Researcher: The target is a fibronectin type-III domain-containing protein, possibly just one domain of it: MCLLRPLLLPPGPPGAPGGVVVRDIGDTSVQLSWSRGFDNHSPIAKYTLQARTLPSGKPVNPANIEGNAETAQVLGLTPWTDYEFRVLASNILGTGEPSGPSSKIQTKEAGQSPGGAVVSGTDTSSP

The starting binder is a nanobody, numbered sequentially along the chain: EVQLVESGGGVVQPGGSLRLSCVASRIFISDSTMAWYRQTPGNQRDWLATINSNNQTGYADSVKGRFTVSRDNAKNTVYLQMNSLRPEDTALYYCRDAGYDYWGQGTLVTVSS

How does it sit?

Modeller: Every structure and outcome here is an in silico prediction, with nothing measured. The nanobody sits mainly on target loops. Its CDR1 and CDR3 reach the stretch around the target's Ser56, and CDR3 also meets Thr78. The binder's CDR2 and framework Trp47 cover the target's Pro79 and Trp80, while framework Lys64 forms a salt bridge with the target's Glu109.

Researcher: What do the changes Thr57Ser and Ala98Pro do? Thr57 in CDR2 grazes the target's Trp80, and Ala98 in CDR3 rests against its Thr78.

Modeller: This mutant is expected to be a stronger binder and becomes the current lead. Both contacts persist. Proline may stiffen CDR3 in a useful shape, but neither change can be credited alone.

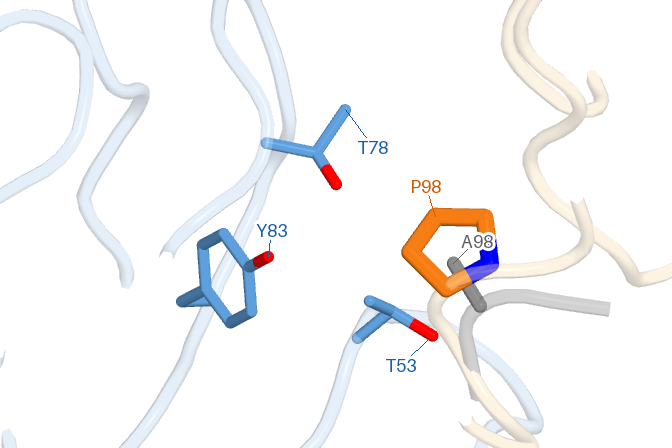
Ala98Pro near the target's Thr53, Thr78 and Tyr83, with the old side chain gray, the new one orange and target residues blue. These views use one predicted model apiece and draw its polar contacts as dashes; the text follows the consensus of the predictions, so the two can differ.

Researcher: And Thr50Val with Pro98Ile? Thr50 in CDR2 hydrogen-bonds to the target's Pro79 backbone and lies against Trp80, while Pro98 contacts the target's Thr78.

Modeller: Computed binding goes down sharply, and no reliable pose emerges. Valine lacks threonine's hydrogen-bonding hydroxyl, and isoleucine gives up proline's rigidity. Either could be responsible.

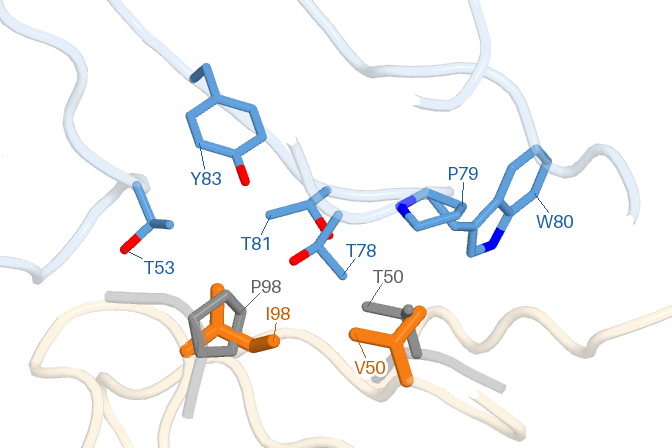
Thr50Val and Pro98Ile near the target's Thr78, Pro79 and Trp80.

Researcher: Asp31 in CDR1 hydrogen-bonds through its backbone to the target's Ser56. What about Asp31Asn?

Modeller: It is predicted to be tolerated, without a gain, so the current lead stays. Asn31 keeps the bond, presumably because a backbone contact doesn't need the side chain's charge.

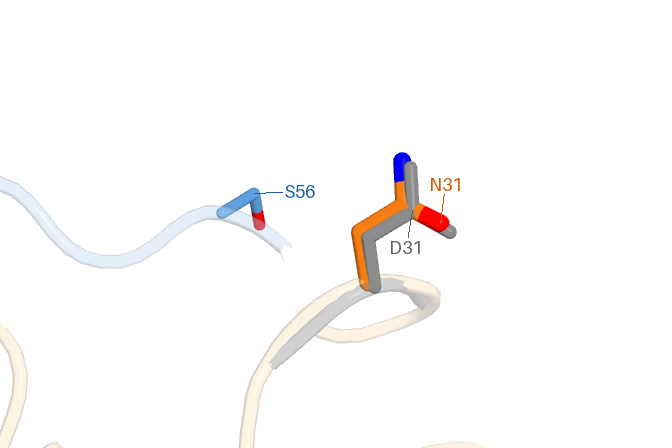
Asp31Asn beside the target's Ser56, with the old binder laid onto the new pose.

Researcher: How about Ser32Tyr with Gly58Leu? Ser32 in CDR1 brushes the target's Ser56, and Gly58 in CDR2 lightly touches its Trp80 and Glu109.

Modeller: The pair is predicted to weaken binding greatly, leaving the binder's placement uncertain. Both changes add bulk close to the target, so either might cause crowding.

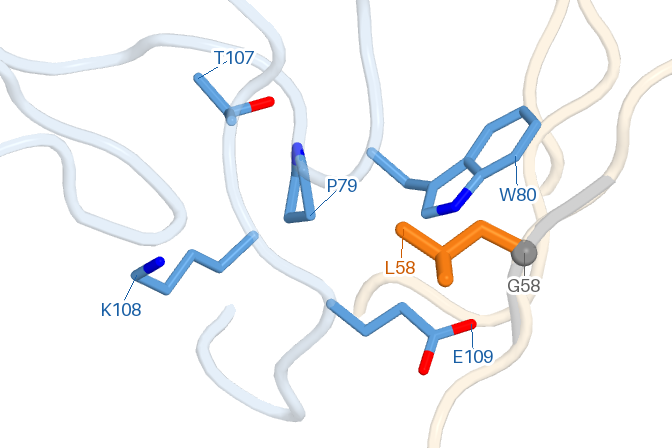
Gly58Leu, overlaid on the earlier pose, near the target's Pro79, Trp80 and Glu109.

Researcher: What does Thr50His do, where threonine meets the target's Pro79 and Trp80?

Modeller: It is strongly disfavored by the calculation, with no dependable pose. Histidine can hydrogen-bond, but its ring probably cannot reproduce the fit and geometry of threonine's small hydroxyl.

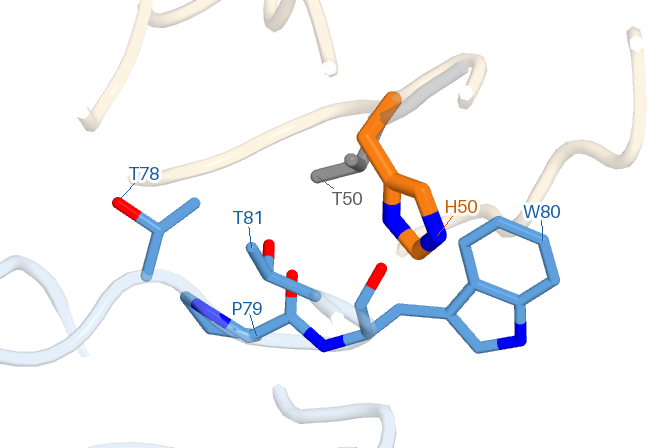
Thr50His, overlaid on the earlier pose, near the target's Pro79 and Trp80.

Researcher: Take Ser53Gln with Tyr100Arg. Ser53 in CDR2 skims the target's Pro55, and Tyr100 in CDR3 lies against its Lys58.

Modeller: Computed binding hardly moves, and the current lead stands. Gln53 sits more fully on Pro55, while Arg100 only brushes the target's Ser56 and Lys58. A small gain and loss may cancel.

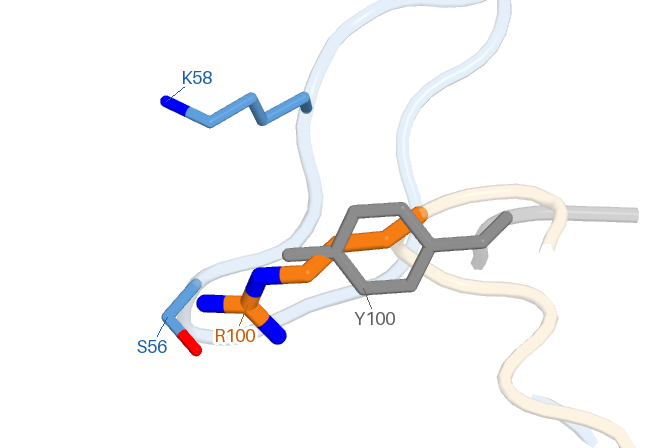
Tyr100Arg beside the target's Ser56 and Lys58.

Researcher: And Gly58Leu alone, at the glycine bordering the target's Trp80 and Glu109?

Modeller: That mutant is expected to be a much weaker binder, again without a settled pose. The change is therefore enough to explain the earlier pair's result. There may be no room for the side chain, or the backbone may need glycine's flexibility.

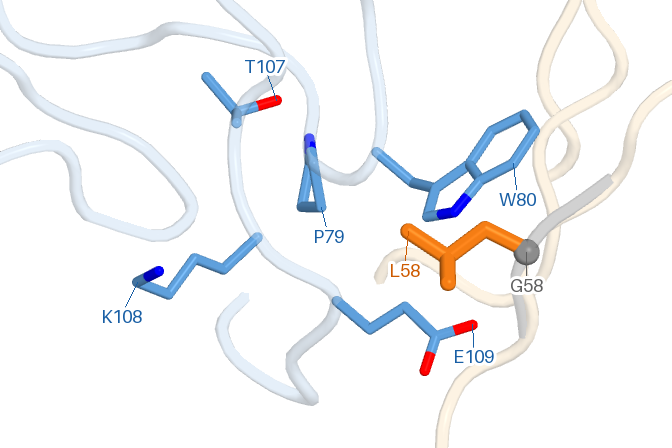
Gly58Leu, overlaid on the earlier pose, beside the target's Trp80 and Glu109.

Researcher: What about Asp31Leu with Gly99Thr? Asp31 bonds to the target's Ser56, and Gly99 in CDR3 shares a backbone-to-backbone hydrogen bond with its Lys58.

Modeller: Together they are predicted to be very damaging, and the pose is unresolved. Branched threonine could obstruct the close backbone approach at 99, though this mutant doesn't separate the changes.

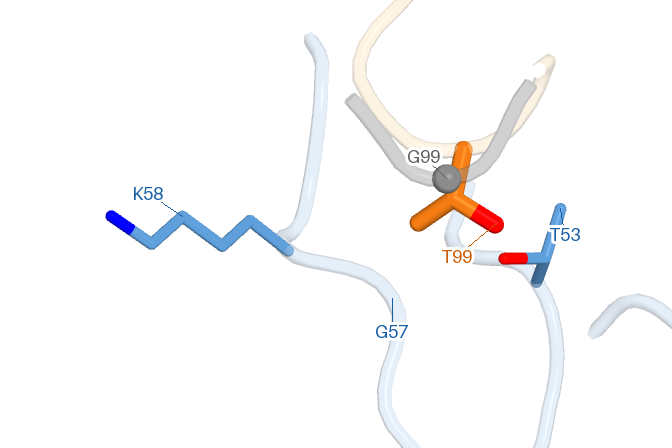
Gly99Thr, overlaid on the earlier pose, near the target's Thr53, Gly57 and Lys58.

Researcher: Consider Ser53Gly with Ser57Tyr. These serines lightly touch the target's Pro55 and Trp80, respectively.

Modeller: Computed binding falls steeply, with no trustworthy pose. Glycine might loosen CDR2, or tyrosine might be too large beside Trp80.

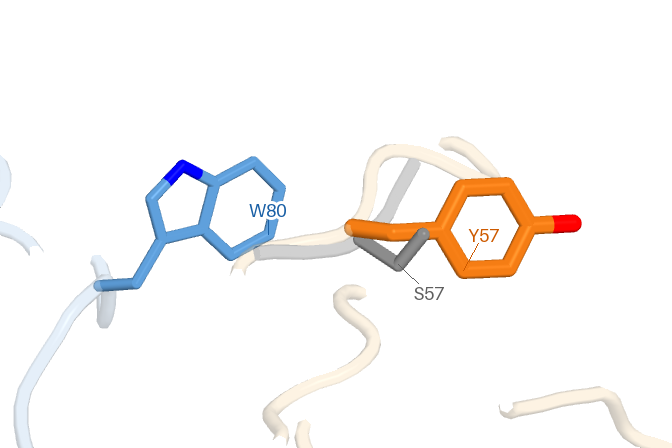
Ser57Tyr, overlaid on the earlier pose, beside the target's Trp80.

Researcher: And Ser30Arg with Gln56Arg? Ser30 in CDR1 has no lasting target contact, while Gln56 in CDR2 rests on the target's Trp80.

Modeller: They are predicted to leave binding about level, so neither is kept. Arg30 stays clear of the target, and Arg56 takes over the contact with Trp80. The added charges apparently find no partner.

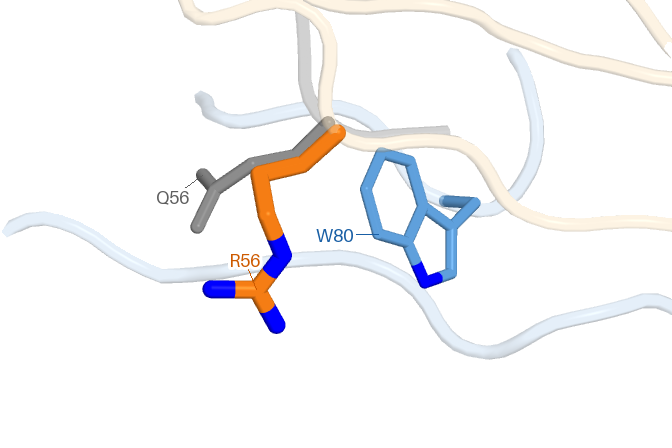
Gln56Arg beside the target's Trp80.

Researcher: Asn55 in CDR2 makes no persistent target contact. What does Asn55Gly do?

Modeller: It is favored by the calculation and becomes the current lead. Gly55 also stays off the target, but the binder's Tyr100 gains a hydrogen bond to the target's Ser56 as Asp31 loses its own. The contacts don't clearly explain the gain; glycine may ease the CDR2 turn.

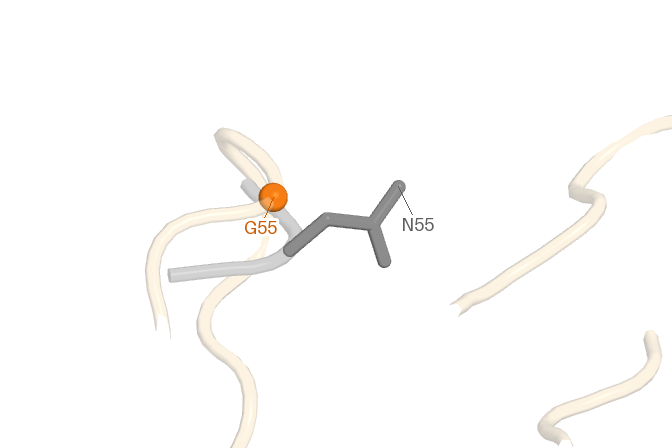
Asn55Gly, with no target residue close enough to draw.

Researcher: How about Thr33Pro with Asn52Lys? Thr33 in CDR1 grazes the target's Leu54 and Thr81, and Asn52 in CDR2 lies on its Trp80.

Modeller: The pair is predicted to strengthen binding, and both changes enter the current lead. Pro33 nestles against the target's Thr53 and Thr81. Lys52 forms a salt bridge with the target's Asp82 and a hydrogen bond with its Gln106.

The binder's Asp31 and Ser57 gain backbone bonds to the target's Ser56 and Trp80, respectively, while Gln56 leaves Trp80. Snugger packing and charge pairing could both contribute.

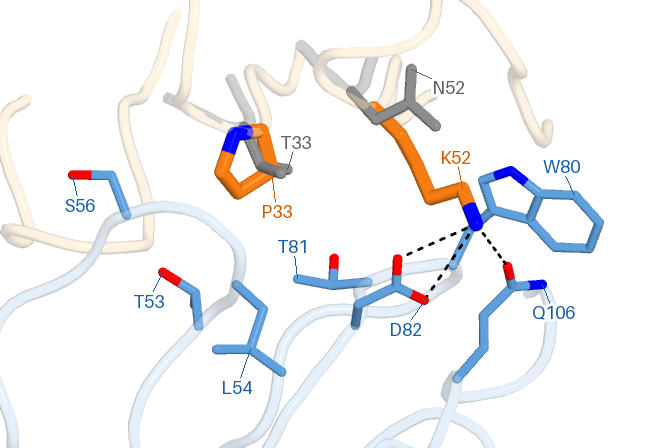
Asn52Lys and Thr33Pro near the target's Thr53, Thr81, Asp82 and Gln106.

Researcher: What about Asp31Leu alone, where the backbone pairs with that of the target's Ser56?

Modeller: It is predicted to be tolerated but no better, and Asp31 stays. Leucine keeps the bond and adds contact with the target's Pro55, so the backbone seems to matter most. That casts suspicion on Gly99Thr earlier, although the lead was different then.

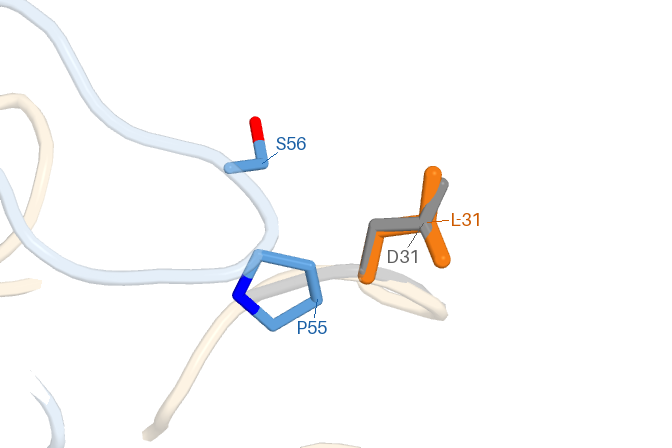
Asp31Leu beside the target's Pro55 and Ser56.

Researcher: And Asp31Leu with Gly99Arg? The old residues pair with the target's backbone at Ser56 and Lys58.

Modeller: This mutant is expected to be a weaker binder. Both backbone bonds vanish: Leu31 merely rests on the target's Ser56, and Arg99 skims its Thr53, Ser56 and Val60. The binder's Arg96 loses its bond to the target's Thr78, and Tyr100 loses hold of Ser56 and Gly57. Since Asp31Leu alone is neutral, arginine is the likely cause, perhaps by displacing CDR3.

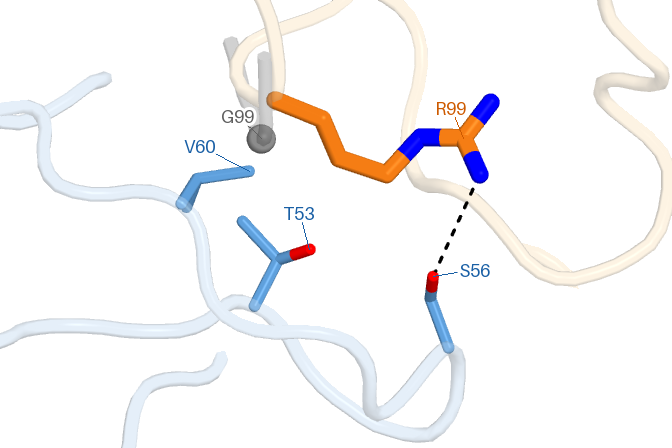
Gly99Arg near the target's Thr53, Ser56 and Val60, with the old binder laid onto the new pose.

Researcher: Take Asp31Asn with Gly58Asn. Asp31 bonds to the target's Ser56, and Gly58 brushes its Trp80 and Glu109.

Modeller: Computed binding drops a long way, with no credible pose. Asp31Asn is neutral in an earlier lead, which points to position 58. A polar side chain seems to suit it no better than leucine.

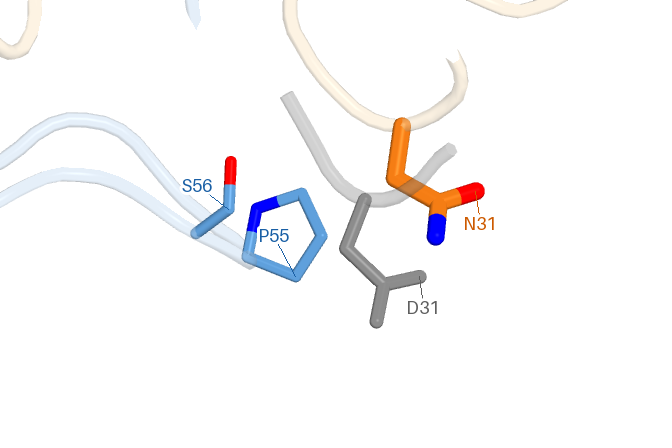
Asp31Asn beside the target's Pro55 and Ser56.

Researcher: What about Thr50Leu with Ser53Gly? Thr50 holds the target's Pro79 and Trp80, and Ser53 rests on its Pro55.

Modeller: They are heavily disfavored by the calculation, and no firm pose appears. Leucine cannot make threonine's hydrogen bond, though Ser53Gly may contribute too.

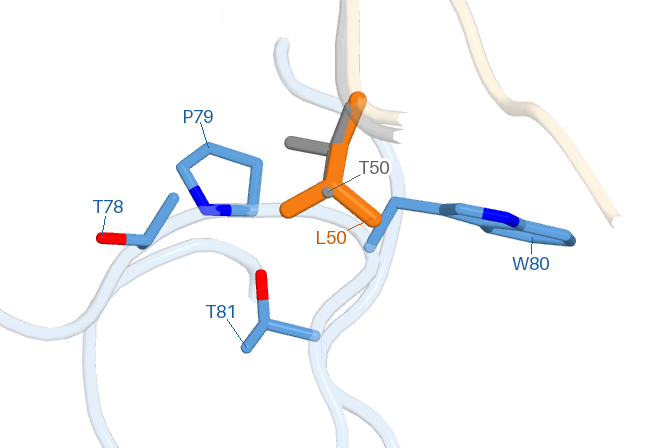
Thr50Leu, overlaid on the earlier pose, near the target's Pro79 and Trp80.

Researcher: Which design is best overall?

Modeller: The one carrying Thr33Pro, Asn52Lys, Asn55Gly, Thr57Ser and Ala98Pro. It is expected to be a far stronger binder than the start, with a confidently predicted interface: EVQLVESGGGVVQPGGSLRLSCVASRIFISDSPMAWYRQTPGNQRDWLATIKSNGQSGYADSVKGRFTVSRDNAKNTVYLQMNSLRPEDTALYYCRDPGYDYWGQGTLVTVSS

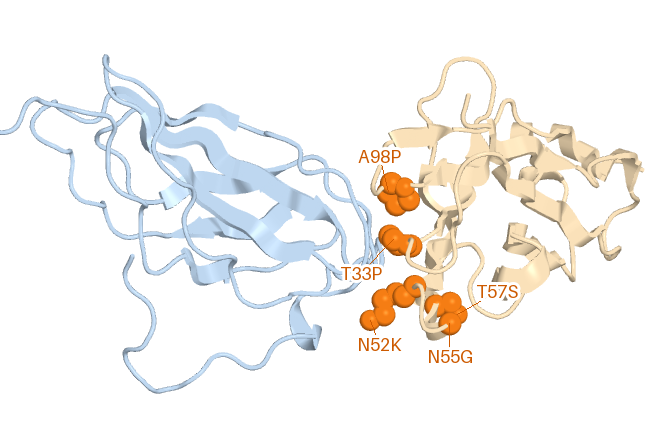
The whole final complex, with the target pale blue, the binder pale orange and side chains differing from the start as orange spheres.

Researcher: What does this target want from a binder?

Modeller: The predictions favor close backbone contact and compact side chains around its loops. The binder's Trp47 and Thr50 cover the target's Pro79 and Trp80, with threonine supplying a hydrogen bond. Binder lysines at 52 and 64 pair with the target's Asp82 and Glu109, and the backbones of binder Ser57 and Tyr59 bond to Trp80 and Glu109.

Binder prolines at 33 and 98 fit against target threonines, with Arg96 also holding Thr78, although each proline's benefit is seen only alongside another change. Binder positions 31 and 99 pair with the target's backbone at Ser56 and Lys58, supported by Tyr100. Position 31 accepts varied side chains, whereas glycine is favored at 55, 58 and 99.

The predictions argue against replacing the binder's Thr50 or adding side chains at its positions 58 and 99. Ser32Tyr, Ser53Gly, Ser57Tyr and Pro98Ile merit caution, but appear only in pairs, so their own effects remain unknown.